Substitutions in an antibody Fv against a pancrustacean Ig-like protein

The target is an Ig-like domain-containing protein from Pancrustacea, possibly a single domain of it: MRCNSVLDSPTCAPNQTRVHGVAKQEKANISCTVEANPPEVHFRWTFNNSAETVDVAPAHIGRGLMAPRTSTLSYTPMTEHDYGTLLCWASNRIGGQRHPCVFHIIAAGECILRRK

The starting Fv, with its heavy chain (HC) and light chain (LC) each numbered sequentially, is: VH: DVQLQESGPSLVKPSQTLSLTCSVTGDSIIFYRWSWIRKFPGNRLEYMGYVDYADNTNYNPSLKSRISITRDTSKNQYYLDLNSVTTEDTATYYCANTSKQYWGQGTLVTVSA VL: DIVLTQSPATLSVTPGNSVSLSCRASQSIKDSLHWYQQKSHESPRLLIKFANELLSGIPSRFSGSGSGTDFTLSINSVETEDFGMYFCQQVRERPHTFGGGTKLEIK

Backbone model:
Amino acid sequence: MRCNSVLDSPTCAPNQTRVHGVAKQEKANISCTVEANPPEVHFRWTFNNSAETVDVAPAHIGRGLMAPRTSTLSYTPMTEHDYGTLLCWASNRIGGQRHPCVFHIIAAGECILRRK
Amino acid sequence: DVQLQESGPSLVKPSQTLSLTCSVTGDSIIFYRWSWIRKFPGNRLEYMGYVDYADNTNYNPSLKSRISITRDTSKNQYYLDLNSVTTEDTATYYCANTSKQYWGQGTLVTVSA
Amino acid sequence: DIVLTQSPATLSVTPGNSVSLSCRASQSIKDSLHWYQQKSHESPRLLIKFANELLSGIPSRFSGSGSGTDFTLSINSVETEDFGMYFCQQVRERPHTFGGGTKLEIK
Repeated sequence: MRCNSVLDSPTCAPNQTRVHGVAKQEKANISCTVEANPPEVHFRWTFNNSAETVDVAPAHIGRGLMAPRTSTLSYTPMTEHDYGTLLCWASNRIGGQRHPCVFHIIAAGECILRRK
Repeated sequence: DVQLQESGPSLVKPSQTLSLTCSVTGDSIIFYRWSWIRKFPGNRLEYMGYVDYADNTNYNPSLKSRISITRDTSKNQYYLDLNSVTTEDTATYYCANTSKQYWGQGTLVTVSA
Repeated sequence: DIVLTQSPATLSVTPGNSVSLSCRASQSIKDSLHWYQQKSHESPRLLIKFANELLSGIPSRFSGSGSGTDFTLSINSVETEDFGMYFCQQVRERPHTFGGGTKLEIK
């Protein structure tokens, strides 16, 4: 069986790291990879917490020139309000993602492990 | 240059459904939470609820099952439906994106027999 | 629902004087409190988020303080454009409720 190349708007690539533990004031790189045909995509990042949804202004949104169909966001949580969900939205000339790629940002030192 | 504009009737009779439209220009409604907030005579504000990027909704329990907030991404509009209104629902209704602080101008809806 | 109690309901002040507006929450909301201003015939305007973070473009005479249950909005040297309604809003738990408001009016 042969798969033809089908033009379609981007979708999230499978098997990506979706949960990132990050300490306050520590920089983390969050990578989002999509499947897209045509492969030239532009990226937009938004962030959700319980209070608000805001734009994130990542350093290399738009062209995907560093890696095909991949955007890497440098994210540094500064307060407790910077923990939540990063959303990655890609578009190509066909259209934009209907469902974003979702990445959870949790506090790295928040859990206290209990041993007996 | 993002603009929100409320539209709909200014007068609604008790027991009817109040239906409002928020038309958004300058940005796509896909990305954010989009809210309805109302201001009663006497200057009390009430957060009514929102719809988000995944069509999840969150409603003020005081409005219970009377409220529905929906969106149409192809028209870049989102909507308020408030069922079984009474004179207590007379208010100025705002559509808003509170994260970006985009607000409509507000529309007064009077519920009167 | 978390209830926010604002006091006083009305505050009369001569321009040039300083004022403080109170907002008290029915349970701890940590720093999850926003302050809005609303003038006649205008949409609400966010002044302060998360108790003490002044939004860009808001005059520095506005400041916020408090945590837990007791919060204060301070206006240093009130100007004539500051008269209107002030609302606190909690964003700790849904629904994100508003306080009843304080009317700041000219004395």

All structures and binding outcomes here are computational estimates, and none has been measured.

The first candidate is HC D55G + LC H96F. HC D55, in CDR-H2, has no consistent contact with the target, and LC H96, in CDR-L3, only grazes target S50 and A51. The pair ranks better than the start and becomes the incumbent. Neither new residue adds a contact, although HC I30 now rests against target R98. The contacts do not show which substitution helps, or why.

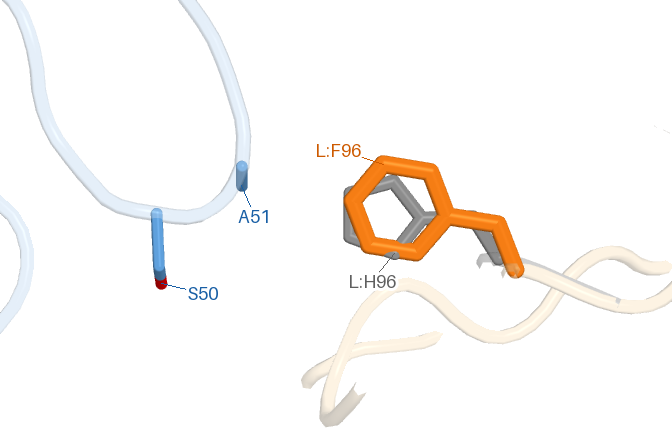
LC H96F near target S50 and A51, with the old side chain in gray, the new one in orange and target residues in blue. These views use one predicted model apiece and draw its polar contacts as dashes; some don't hold up in repeat predictions, and the text doesn't count them.

Next comes HC R33I + LC D31H + LC F96L. HC R33, in CDR-H1, hydrogen-bonds to target N48 and the backbone of target N49 and A51. LC D31, in CDR-L1, bonds to target H81 but lies near the like-charged target E80, while LC F96 grazes target S50 and A51. Predicted affinity decreases sharply. The Fv can no longer be placed reliably, so there are no new contacts to interpret. Isoleucine cannot reproduce the arginine's hydrogen bonds, a plausible cause that is not separated from the LC changes.

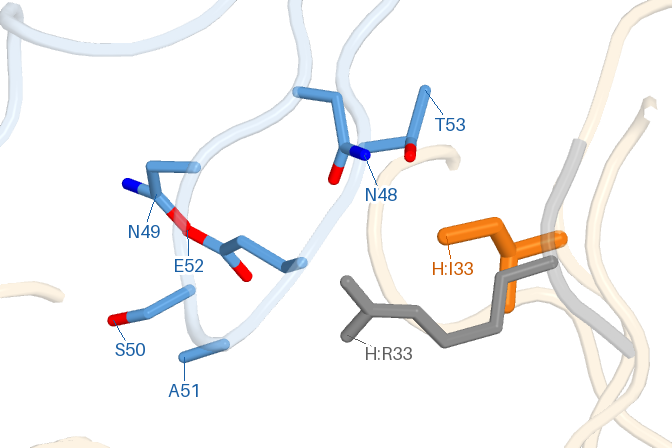
HC R33I beside the target stretch from N48 to T53.

LC F96N alone replaces the ring that skims target S50 and A51 with a small amide. The ranking is essentially unchanged, and the incumbent keeps its phenylalanine. Asparagine makes no lasting contact, which suggests that the light touch at this position contributes little.

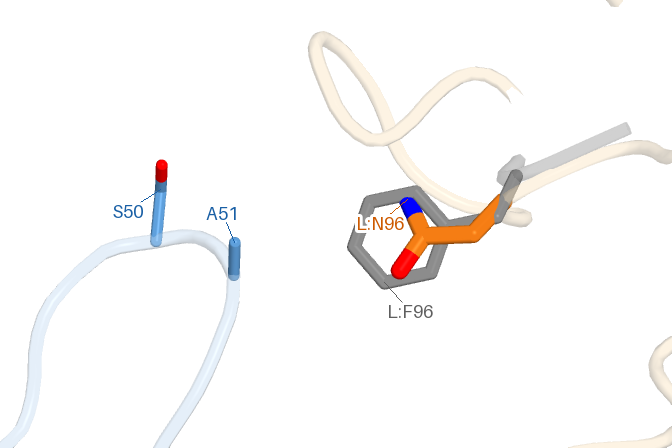
LC F96N with target S50 and A51.

HC I30D puts an acid in CDR-H1, where isoleucine lies against target W89 and R98. The calculation strongly disfavors it. Aspartate hardly reaches target W89, and new packing elsewhere, of HC Y32 on target R44 and LC F50 on target E52, does not compensate. The tryptophan probably needs a nonpolar neighbor, and the carboxylate gains no salt bridge with target R98 in exchange.

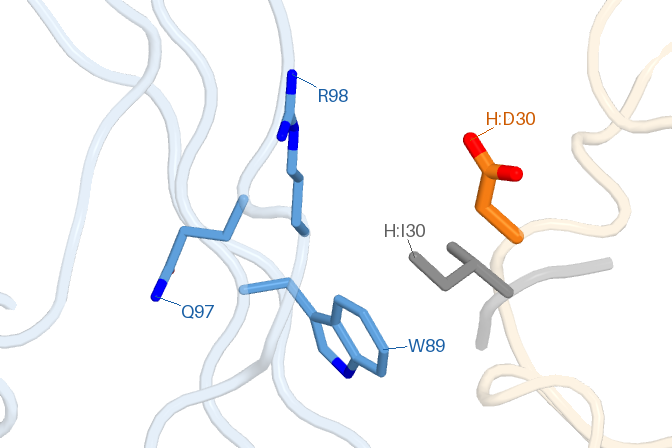
HC I30D with target W89, Q97 and R98.

In CDR-L3, LC R92K exchanges one positive side chain for another where arginine only brushes target E80. This candidate ranks about level with the incumbent and is not adopted. Lysine has no persistent target contact, so the marginal interaction appears to be worth little in this setting.

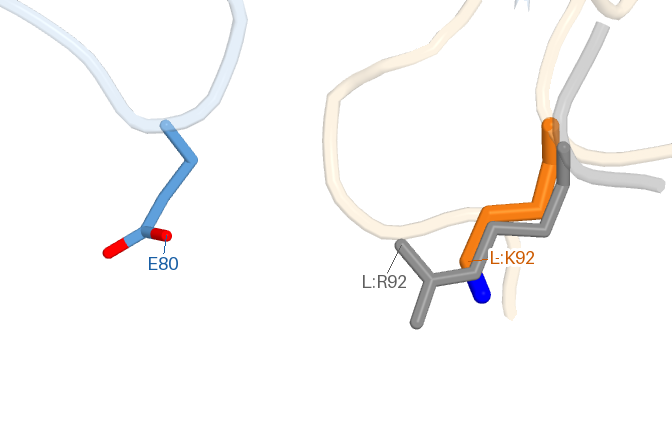
LC R92K with target E80.

HC S99F enlarges a CDR-H3 serine that sits against target E52 and T53 and hydrogen-bonds to the backbone of the latter. It is predicted to bind worse. Phenylalanine lies along target T53, V54 and D55 but lacks the hydrogen bond, and LC F50 loses its contact with target A51. A small polar group seems to fit against this strand more comfortably than a bulky ring.

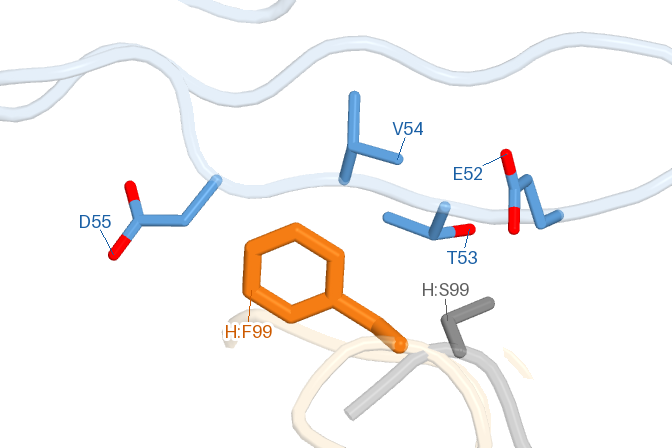
HC S99F along target E52, T53, V54 and D55.

HC D27E + HC Y32H + LC F96L alters CDR-H1 and CDR-L3 together. HC D27 forms a salt bridge with target R44, HC Y32 hydrogen-bonds to target R44 and D55, and LC F96 lightly touches target S50 and A51. The combination ranks worse. Glutamate keeps the salt bridge but brings its charge close to target D55, histidine trades the tyrosine's bonds for packing against target T53, and leucine makes no regular contact. Repulsion from the longer acid may contribute, though no substitution can be singled out.

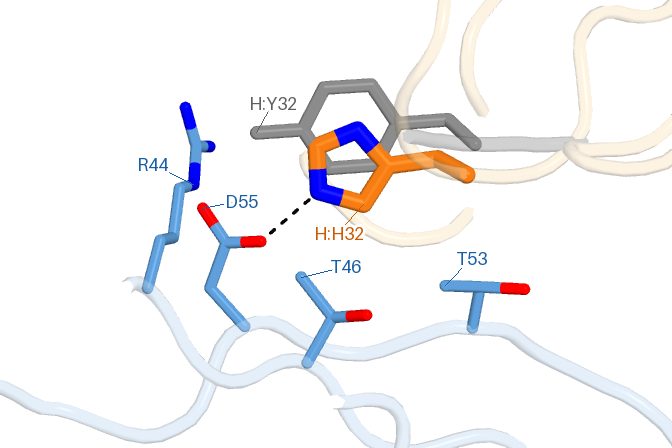
HC Y32H with target R44, T46, T53 and D55.

LC L55I changes the branching of a CDR-L2 residue that has no stable contact with the target. Predicted affinity stays about the same, and leucine is retained. Isoleucine does not engage the target either, as expected for a conservative change outside the contact surface.

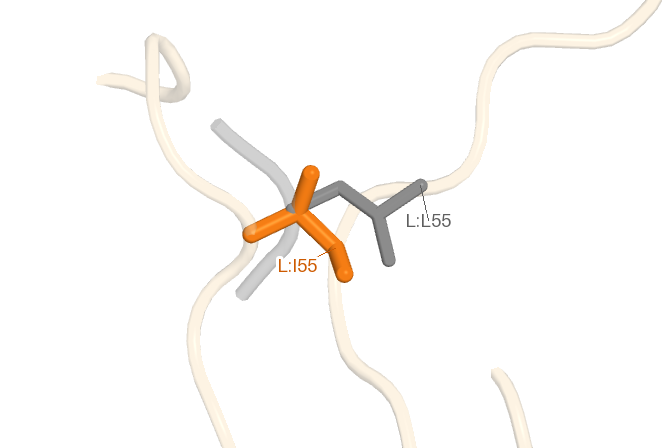
LC L55I, with no target residue near enough to be drawn.

HC I30V + HC Y53L shrinks two residues that share target W89. HC I30 also touches target R98, and HC Y53, in CDR-H2, also covers target L87 and P100. This candidate is predicted to bind far worse. No dependable arrangement of the complex emerges. Both replacements are hydrophobic, so the patch probably demands size and shape as well as nonpolar character, though either substitution could be responsible.

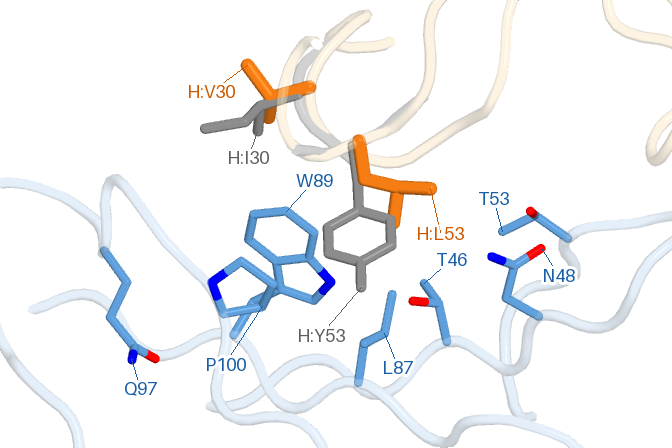
HC I30V + HC Y53L with target residues including L87, W89 and P100.

HC Y53W places a larger aromatic ring where tyrosine meets target L87, W89 and P100. Predicted affinity increases, and this candidate becomes the incumbent. Tryptophan keeps those partners and also reaches target V102. Elsewhere, LC F50 gains packing against target E52, and LC R94 bonds to the backbone of target S50. Fuller coverage of the hydrophobic patch is the likely benefit, perhaps helped by these LC contacts.

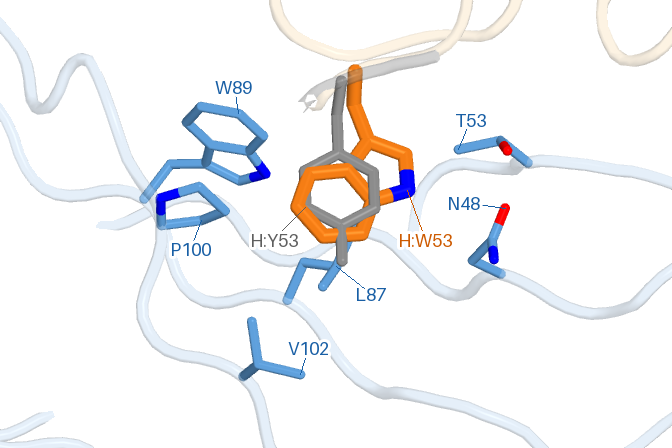
HC Y53W with target residues including L87, W89, P100 and V102.

HC R33H replaces an arginine that, in this incumbent, bonds to target N48 and the backbone of target N49, S50 and A51 while leaning on target E52. It ranks far worse. Histidine still touches target E52 and bonds to target T53, but the bonds from target N48 to A51 disappear. HC Y32 picks up target T53, while LC F50 loses target E52. Histidine presumably lacks the reach and the array of hydrogen-bond donors that let arginine hold this turn.

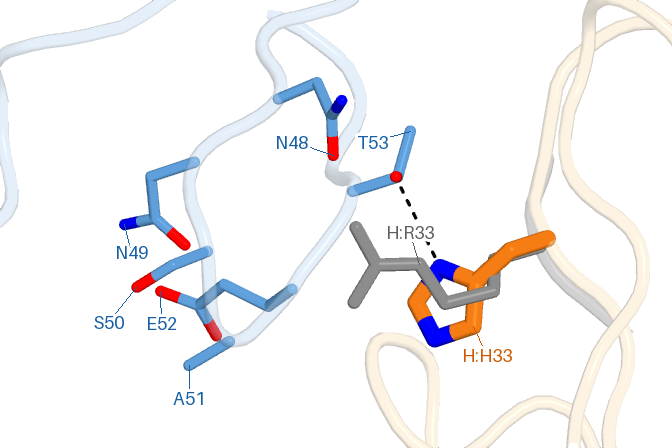
HC R33H with target N48, N49, S50, A51, E52 and T53.

HC R33L substitutes a nonpolar side chain for the same arginine, with its bonds from target N48 to A51 and its packing on target E52. The result is heavily disfavored by the calculation. Leucine only skims target N48 and T53. Together with the histidine result, this suggests that arginine's hydrogen-bond network matters and that simply filling the space is insufficient.

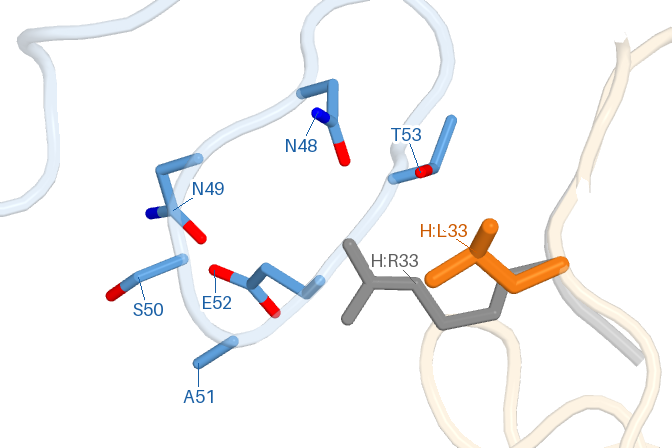
HC R33L facing target residues N48 through T53.

HC Y32L + HC W53Y + HC T98P changes each HC loop. HC Y32 bonds to target R44 and D55 and rests on the latter, HC W53 covers target L87, W89, P100 and V102, and HC T98 has no consistent target contact. The candidate is predicted to bind better and takes over as the incumbent. HC L32 lies against target T53 and V54, the restored HC Y53 gives up target V102, and HC P98 stays out of regular contact. HC S99 leaves target T53 and hydrogen-bonds to target E52, which the framework residue LC K49 now also touches.

Leucine may suit the nonpolar parts of this strand, and proline may stiffen CDR-H3 in a useful shape, but their effects are not separated. The polar bonds of HC Y32 are evidently dispensable in this combination. The result does not show that tyrosine is preferable at HC 53, since the isolated comparison favors tryptophan.

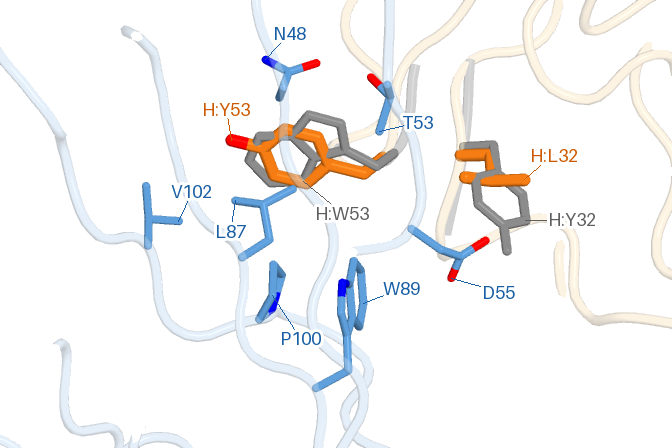
HC Y32L + HC W53Y with target residues including T53, D55, L87, W89, P100 and V102.

HC N97Y introduces a large ring in CDR-H3, where asparagine scarcely reaches target T53. Predicted affinity decreases greatly. Tyrosine presses against target T53 and bonds to its backbone, but HC S99 loses its packing on target E52. The added bulk may disturb the fit of the loop, costing more than the new contacts return.

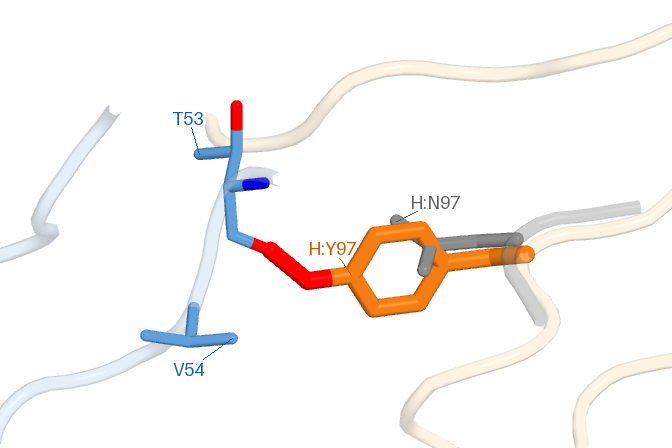
HC N97Y with target T53 and V54.

HC R33P + LC K30R + LC F50L spans both chains. HC R33 holds the target turn from N48 to A51 and touches target E52. LC K30, in CDR-L1, forms a salt bridge with target E80, and LC F50, in CDR-L2, lies against target A51, E52 and H81. The candidate ranks far worse. Proline merely grazes target T53, arginine preserves the salt bridge, and leucine retains only target H81. The Fv shifts, separating HC L32 from target T53 and removing the packing of HC S99 and LC K49 on target E52. Loss of HC R33 could account for the decline, given its single substitutions, but the LC changes may add to it.

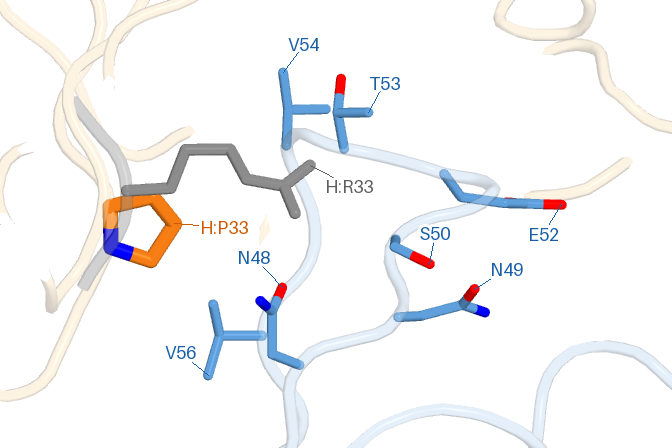
HC R33P with target residues including N48, N49, S50, E52 and T53.

The best design overall carries HC Y32L + HC D55G + HC T98P + LC H96F. It has a confidently modelled interface and is predicted to bind far better than the start. Its sequence is: VH: DVQLQESGPSLVKPSQTLSLTCSVTGDSIIFLRWSWIRKFPGNRLEYMGYVDYAGNTNYNPSLKSRISITRDTSKNQYYLDLNSVTTEDTATYYCANPSKQYWGQGTLVTVSA VL: DIVLTQSPATLSVTPGNSVSLSCRASQSIKDSLHWYQQKSHESPRLLIKFANELLSGIPSRFSGSGSGTDFTLSINSVETEDFGMYFCQQVRERPFTFGGGTKLEIK

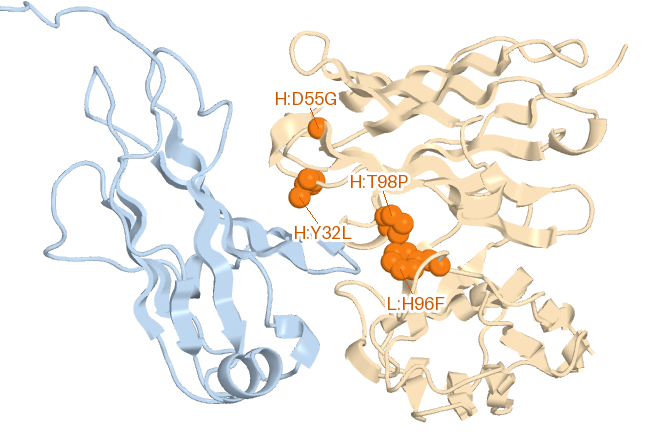
The whole final complex, with the target in pale blue, the binder in pale orange and side chains that differ from the start as orange spheres.

The predictions favor a binder that holds the target turn from N48 to A51 with arginine at HC 33 and covers the patch around target W89 with substantial hydrophobic side chains. HC I30, HC F31 and an aromatic residue at HC 53 provide that cover. Tryptophan at HC 53 is favored as a single substitution but is untested alongside HC L32 and HC P98. Along the target strand from E52 to D55, the preferred arrangement combines that leucine and proline with small polar residues at HC 97 and HC 99.

The modelled interface also places LC F50 against target A51, E52 and H81, and pairs opposite charges: HC D27 with target R44, HC K100 with target D55, LC K49 with target E52, and LC K30 and R92 with target E80. Most of these are not tested individually, and the single substitutions at LC 55, 92 and 96 make little difference. The calculations argue against replacing HC R33, putting an acid at HC 30, shrinking HC 30 and HC 53 together, or adding bulky rings at HC 97 or HC 99, even when those rings make new contacts.